The target was an alpha-glycerophosphate oxidase C-terminal domain-containing protein from a Deltaproteobacteria bacterium.

Target sequence: MSDQRLLSPLVPGRPEILAIVDWAVHRELAQTVCDVMVRRTQLYFRDTNQGLDATEAVADRMAELLGWDEDRRNEEVLRYQDEVALSRRWRDEL

Starting minibinder sequence: MSEEIKKKLREYFEYHIEDLRYMIDELYSRLDKLKKKKNGDPDIIDKIISRIDEFIDNLEMAKHAKEQLQ

Co-folded model of the target and the binder:
Amino acid sequence: MSDQRLLSPLVPGRPEILAIVDWAVHRELAQTVCDVMVRRTQLYFRDTNQGLDATEAVADRMAELLGWDEDRRNEEVLRYQDEVALSRRWRDEL
Amino acid sequence: MSEEIKKKLREYFEYHIEDLRYMIDELYSRLDKLKKKKNGDPDIIDKIISRIDEFIDNLEMAKHAKEQLQ
């Protein structure tokens, strides 16, 4: 893995780089895309598009690190997209 | 891990710590306002408390990460 890929921002203009996924998986026990987006990086709360632009890059890197096949990788993308969609249905109640 | 990646991760965790502190303070402020209303929705109060607890845990993890990267 080249340093240039790992230095790439997850969302343009934000400080989160792809190497945060490696850190989250190896040091902080992240096992799902939701773990990274909601609980380790806070992109879900802080990015104006809730980190959706980063979803596939995060899932791709987690698949490389954790040995996910393509079906598991796609399932994780959908799970995070569903989490975002659910949050947008509940947003007005808070 | 290269020194350039380490430097960027240290910078991220510095930012992340300050951002978490801000979010925690904001949630405590919202919680205080809801508790003063007498008829504040207890489900919303519980969700805010749970979120504060999560953010405090993440703040401790971010402090640890910053220490490990020094």
């Amino acid at each position: 893995m080249s340093d240039q890929r790992l230095l790439s921002p997850l969302v343009p203009g934000r400080p989160e780089i792809l190497a945060i996924v490696d850190w989250a998986v190896h040091r902080e026990l992240a096992q799902t895309v939701c773990d990274v987006m909601v609980r380790r990086t806070q992109l879900y709360f802080r990015d104006t598009n809730q980190g959706l632009d980063a979803t596939e890059a995060v899932a791709d890197r987690m698949a490389e690190l954790l040995g996910w096949d393509e079906d598991r990788r796609n399932e994780e993308v959908l799970r995070y997209q569903d989490e975002v969609a659910l949050s947008r249905r509940w947003r007005d109640e808070l | 891990m290269s020194e350039e990646i380490k430097k960027k991760l240290r910078e991220y965790f510095e930012y992340h710590i300050e951002d978490l502190r801000y979010m925690i303070d904001e949630l405590y402020s919202r919680l205080d306002k809801l508790k003063k209303k007498k008829n504040g929705d207890p489900d919303i109060i519980d969700k805010i408390i749970s979120r504060i607890d999560e953010f405090i845990d993440n703040l401790e993890m971010a402090k640890h990460a910053k220490e490990q990267l020094q």

All structures and binding changes described here were computed by a structure prediction model, not measured.

## Variant 1: Leu9 and Tyr12

Changing binder leucine 9 and tyrosine 12 to tryptophan gave a much poorer predicted binder than the starting design, which served as the reference. In the first helix, Leu9 had packed against target Ile17, Ala19 and Ile20, and Tyr12 against target Pro15, Glu16 and Ile20. The variant could not be placed reliably, perhaps because two bulky rings overcrowded this patch.

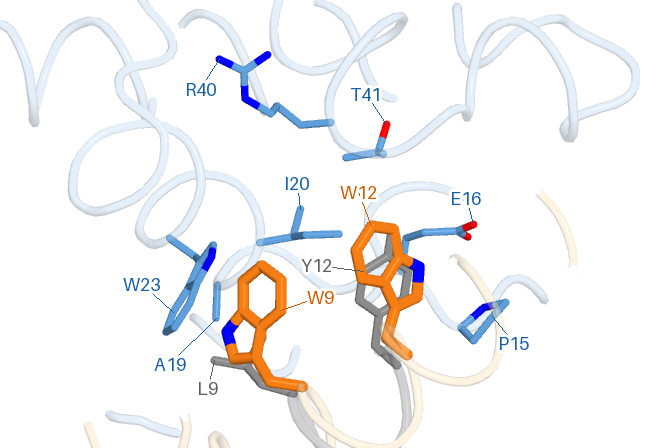
Leucine 9 and tyrosine 12 to tryptophan near target Pro15, Ala19 and Ile20, with old side chains gray, new ones orange and target residues blue. In every panel, a dashed line is a polar contact in that particular model; some don't hold up in repeat predictions, and the text doesn't count them.

## Variant 2: Leu9 and Arg30

With leucine 9 to phenylalanine and arginine 30 to glutamine, the modelled interface deteriorated. Phe9 kept the leucine's partners and reached target Trp23, but nearby binder Ile5 and Lys8 lost contact with target Asp3 and Leu7, respectively. Gln30 gave up a faint contact with target Leu94. The larger ring may have displaced the start of the helix.

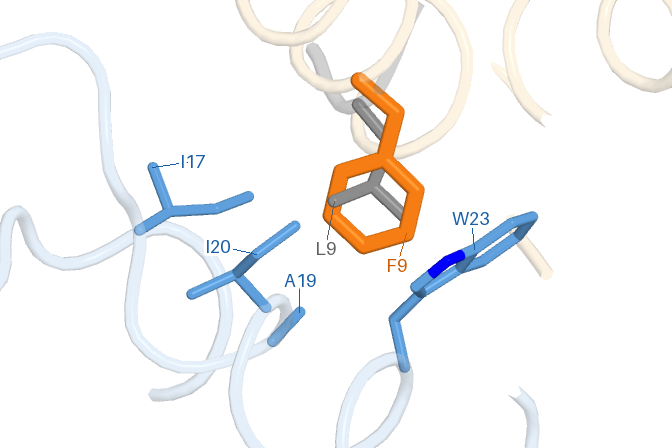
Leucine 9 to phenylalanine, with target Ile17, Ala19, Ile20 and Trp23.

## Variant 3: Lys8 and Tyr15

Substituting lysine 8 to isoleucine and tyrosine 15 to methionine produced a predicted loss. Position 8 moved from target Leu7 to Ile17, while Met15 stayed on target Pro15. Binder His16 gained a hydrogen bond to target Arg46, but it and binder Leu20 left target Gln42. Proline often stacks well on aromatic rings, so losing the tyrosine may have contributed.

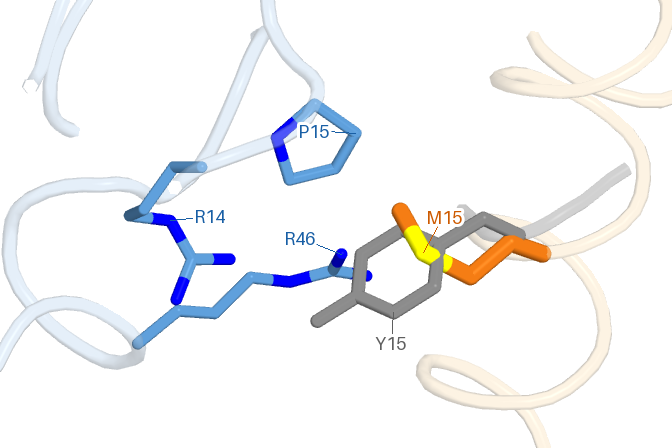
Tyrosine 15 to methionine, with target Arg14, Pro15 and Arg46.

## Variant 4: Ile5

Isoleucine 5 to valine left predicted binding essentially unchanged. The shorter side chain still met target Asp3 and Leu7 but no longer reached Leu6, suggesting that this contact was dispensable.

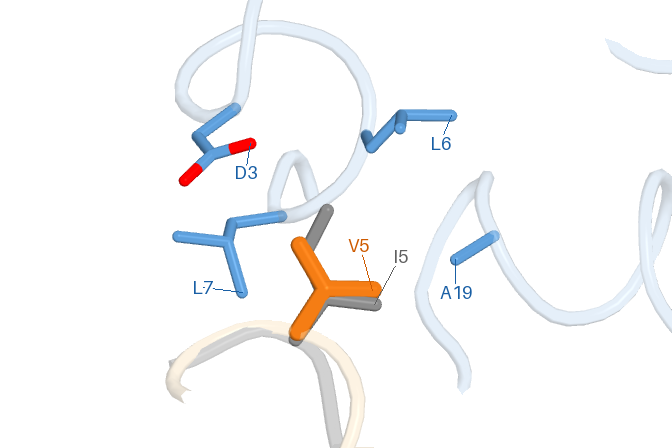
Isoleucine 5 to valine, with target Asp3, Leu6, Leu7 and Ala19.

## Variant 5: Tyr22 and Glu54

The pair tyrosine 22 to phenylalanine and glutamate 54 to aspartate was neutral in the model. Phe22 lay against target Arg46 as the tyrosine had, so the hydroxyl appeared unnecessary. In the second helix, Asp54 lost only the glutamate's marginal contact with target Arg39.

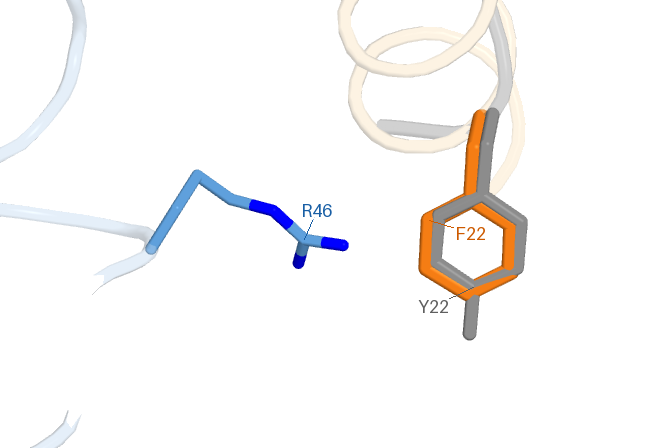
Tyrosine 22 to phenylalanine, with target Arg46.

## Variant 6: Leu9 and Asn58

Leucine 9 to aspartate, combined with asparagine 58 to aspartate, made the design far less likely to bind, by the model. No reliable binding arrangement emerged. Binder Asn58 had hydrogen-bonded to the backbone of target Arg39, while Leu9 had occupied a nonpolar patch. Burying a charge in such a patch is costly and was a plausible cause, although the two substitutions were not separated here.

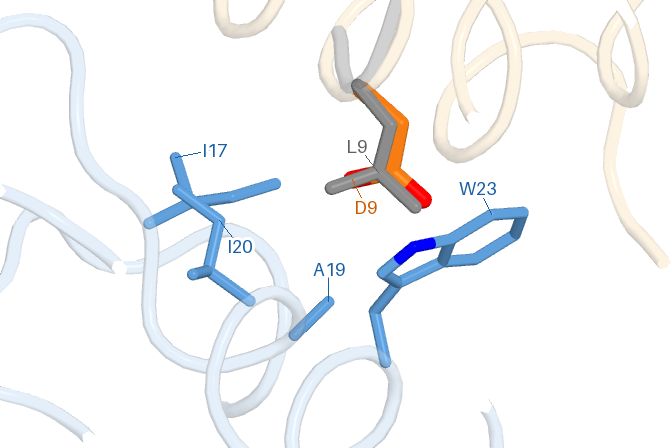
Leucine 9 to aspartate, laid onto the earlier design's pose, with target Ile17, Ala19, Ile20 and Trp23.

## Variant 7: Arg51 and Ala65

Arginine 51 to isoleucine with alanine 65 to phenylalanine was expected to reduce affinity. Ile51 only grazed target Phe45, where the long arginine had packed. Phe65 extended from target Trp23 to Arg27 and Glu28, but binder Met61 lost target Glu28 and binder Gln68 lost target Trp23. The ring may have made its new contacts at its neighbors' expense.

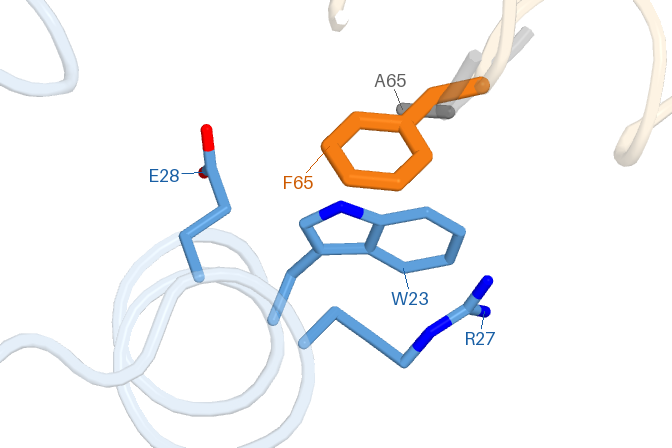
Alanine 65 to phenylalanine, with target Trp23, Arg27 and Glu28.

## Variant 8: Tyr12

Tyrosine 12 to glutamate yielded a poorer predicted binder. Glu12 kept target Glu16 and Ile20 and formed a hydrogen bond to the backbone of target Ile17, but lost Pro15. Hydrogen bonds from binder His16 and Asn58 to the target backbone at Arg40 and Arg39 also disappeared. The tyrosine ring probably helped seat the binder, and an acid beside target Glu16 may have been unfavorable.

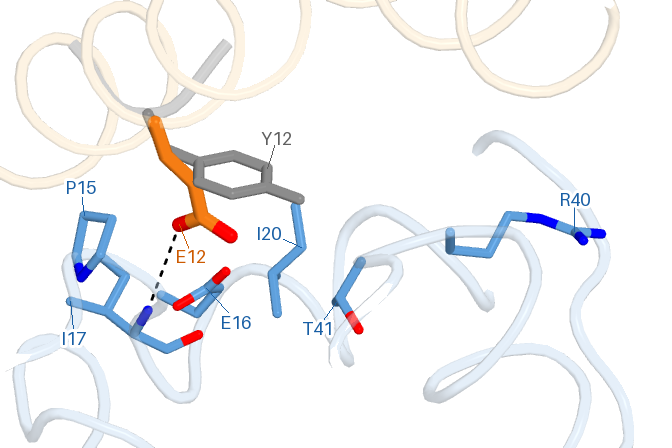
Tyrosine 12 to glutamate, with target Pro15, Glu16, Ile17, Ile20 and Arg40.

## Variant 9: Leu69

Shortening leucine 69 to valine made no appreciable difference to the prediction. Both side chains rested on target Trp23, so a smaller nonpolar group seemed sufficient at the end of the second helix.

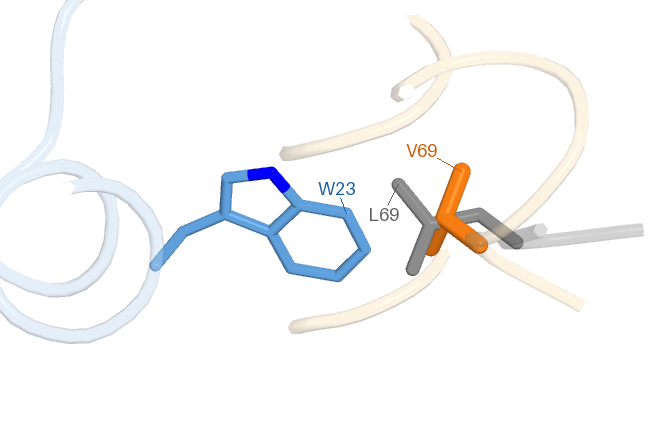
Leucine 69 to valine, with target Trp23.

## Variant 10: Ser2

After serine 2 was changed to threonine, the modelled interface was about as good as the reference. A hydrogen bond to target Asp3 gave way to simple packing, implying that this bond from the binder's N-terminal loop mattered little.

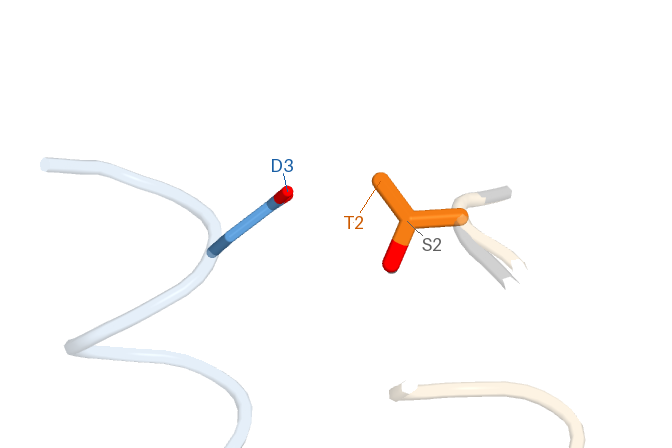
Serine 2 to threonine, with target Asp3.

## Variant 11: Glu4 and Phe13

A large predicted loss followed glutamate 4 to tryptophan and phenylalanine 13 to leucine. Trp4 touched target Leu7, as the glutamate had. Leu13, however, made no stable contact, whereas the phenylalanine had packed against target Trp23. Binder Met1 also left that tryptophan, and binder Met23 left target Gln42. Loss of the aromatic pairing was the likelier explanation, though it was not tested alone.

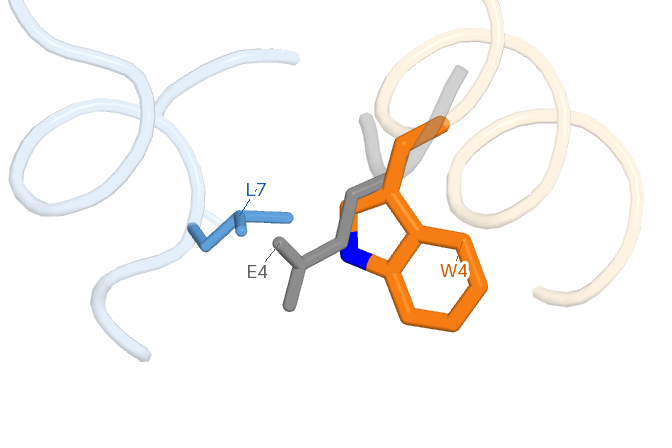
Glutamate 4 to tryptophan, with target Leu7.

## Variant 12: Ala65

Alanine 65 to valine caused the modelled interface to deteriorate sharply. Both residues touched target Trp23 and no other contacts changed, so the contacts did not explain the result. Size alone was an incomplete answer, since the variant carrying Phe65 had lost less. Valine's branching next to the backbone may have fitted this helical site badly.

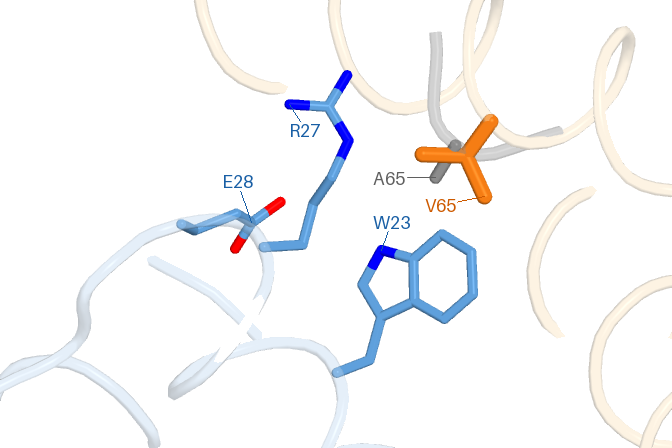
Alanine 65 to valine, with target Trp23, Arg27 and Glu28.

## Variant 13: Ser2

Serine 2 to asparagine brought neither a predicted gain nor a loss. Asn2 preserved the hydrogen bond to target Asp3 and added packing against it, again suggesting a permissive position.

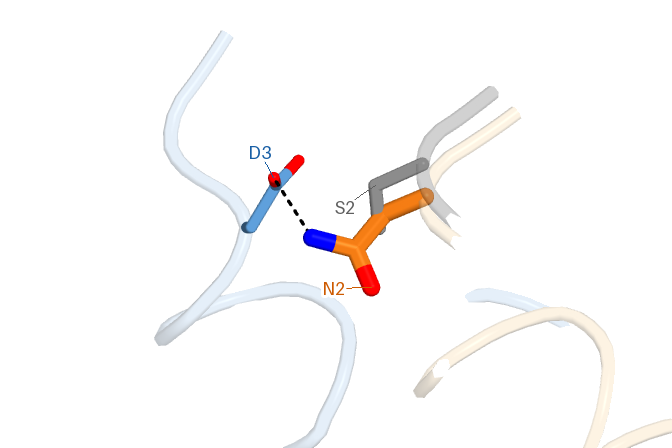
Serine 2 to asparagine, with target Asp3.

## Variant 14: Glu54 and Ala65

Glutamate 54 to methionine together with alanine 65 to serine gave a better predicted binder. Where the glutamate had only brushed target Arg39, Met54 packed against target Val38, Arg39 and Phe45, a surface suited to a flexible nonpolar chain. Ser65 stayed against target Trp23 and added hydrogen bonds to it and to target Glu28 with little extra bulk. Either substitution or both could have been responsible, and both were carried forward in the new reference.

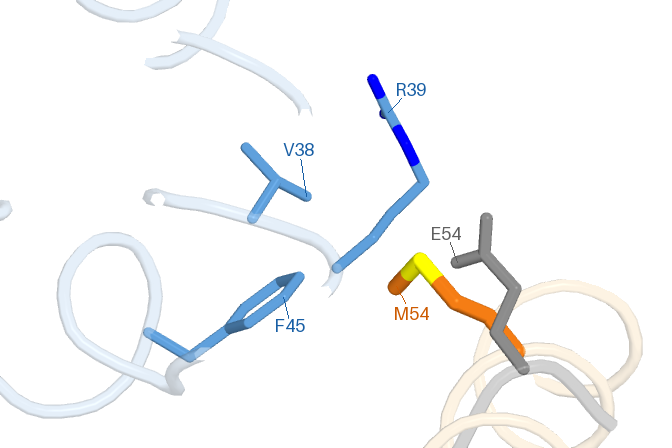
Glutamate 54 to methionine, with target Val38, Arg39 and Phe45.

## Variant 15: Arg30 and Ile48

With arginine 30 to alanine and isoleucine 48 to asparagine, the design was less likely to bind, by the model. Position 30 had no persistent contact before or after. Ile48 had packed against target Leu94, which the polar asparagine did not, and binder Met54 lost target Val38 and Arg39. The isoleucine may have helped hold the second helix in place.

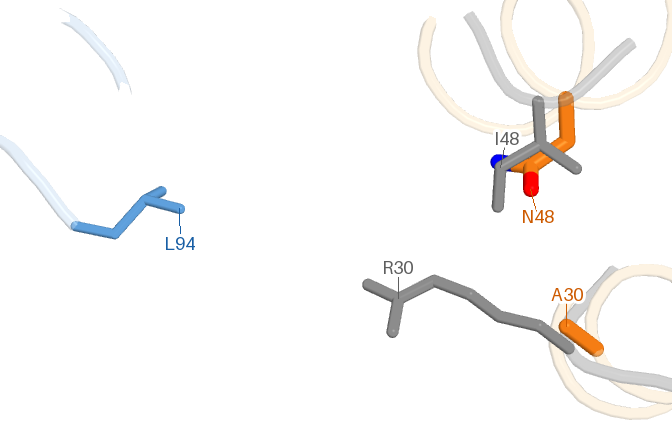
Isoleucine 48 to asparagine and arginine 30 to alanine, with target Leu94.

## Variant 16: Asp19

Aspartate 19 to alanine had little effect on predicted affinity. It removed a salt bridge with target Arg46, which the alanine scarcely reached. Binder His16 formed a hydrogen bond to that arginine, possibly compensating for the loss.

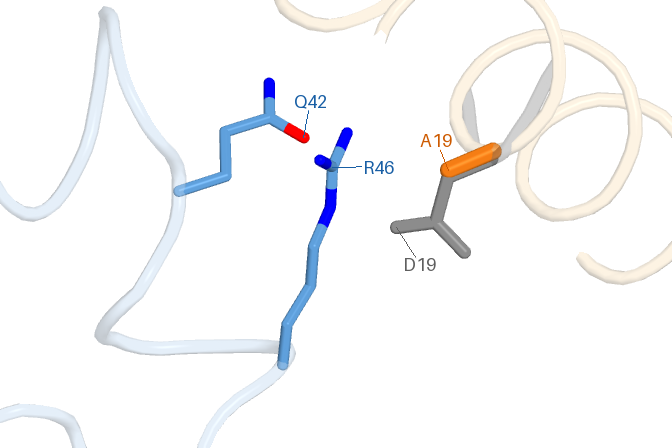
Aspartate 19 to alanine, with target Gln42 and Arg46.

## Variant 17: Asn58

On its own, asparagine 58 to aspartate was expected to enhance affinity. Asp58 still packed against target Arg39 but exchanged the backbone hydrogen bond for a salt bridge with it, and gained a hydrogen bond to target Gln42. This charge pairing apparently outweighed small packing losses at binder Tyr12, His16 and Met54. The result also pointed to Asp9 as the problem in variant 6, although the background differed. Asp58 was carried forward into the reference.

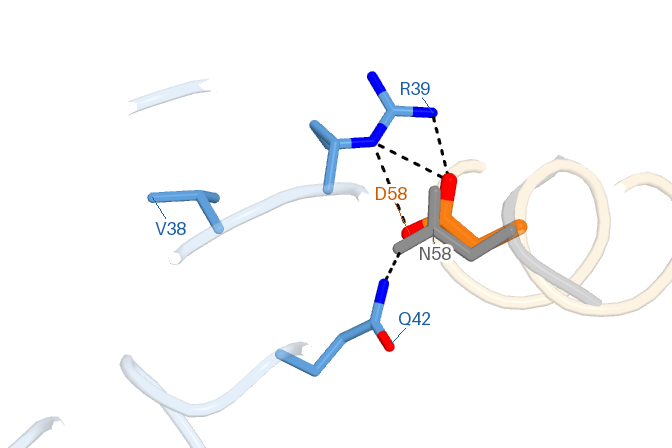
Asparagine 58 to aspartate, with target Val38, Arg39 and Gln42.

## Variant 18: Met61

Methionine 61 to tyrosine resulted in a far poorer predicted binder. The methionine had packed against both target Glu28 and Arg40, whereas the tyrosine kept only Glu28. Binder Tyr15 also lost a hydrogen bond to target Arg14. A rigid ring probably could not follow the flexible chain's path between these residues.

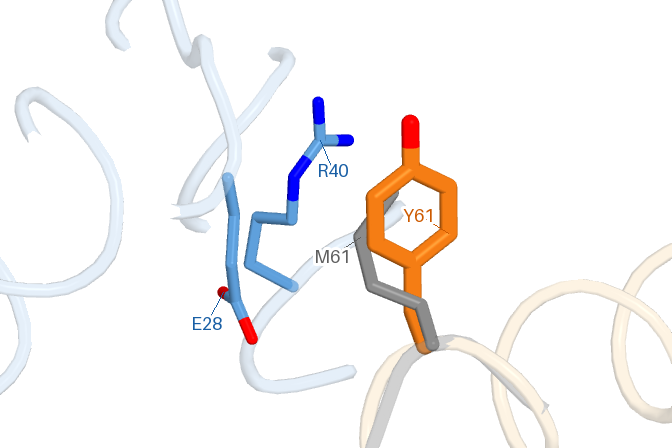
Methionine 61 to tyrosine, with target Glu28 and Arg40.

## Final design and target preferences

The best design was variant 17, combining glutamate 54 to methionine, asparagine 58 to aspartate and alanine 65 to serine. It was a much better predicted binder than the starting design, with a confidently modelled interface.

Final sequence: MSEEIKKKLREYFEYHIEDLRYMIDELYSRLDKLKKKKNGDPDIIDKIISRIDMFIDDLEMAKHSKEQLQ

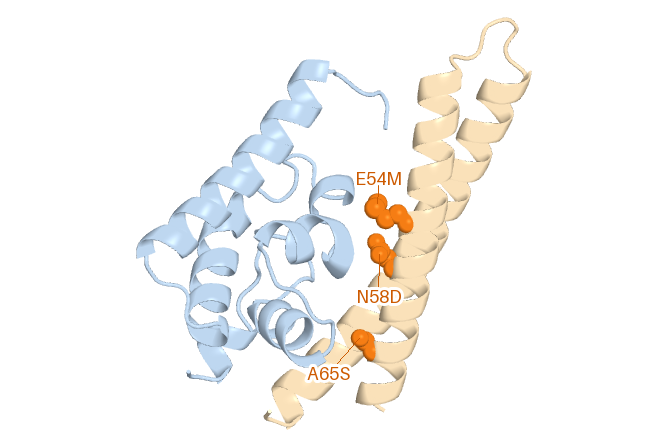
The final complex, with the target pale blue, the binder pale orange and side chains that differ from the start as orange spheres.

On the binder's first helix, the predictions favored keeping Leu9 against target Ile17, Ala19 and Ile20, Tyr12 against target Glu16 and Ile20, and Phe13 against target Trp23. Only position 12 was tested alone. Binder positions 2, 5, 19, 22 and 69 tolerated the substitutions tried.

On the second helix, they favored an acid at position 58 for target Arg39 and a flexible methionine at 61 for target Glu28 and Arg40. Methionine at 54, against target Arg39 and Phe45, and a small hydrogen-bonding serine at 65, beside target Trp23 and Glu28, were favored as a pair. More tentatively, they supported a nonpolar residue at 48 for target Leu94.

The predictions argued against glutamate at 12, tyrosine at 61 and valine at 65. Paired substitutions also suggested avoiding charge or aromatic bulk at 9, loss of the ring at 13, and a large ring at 65.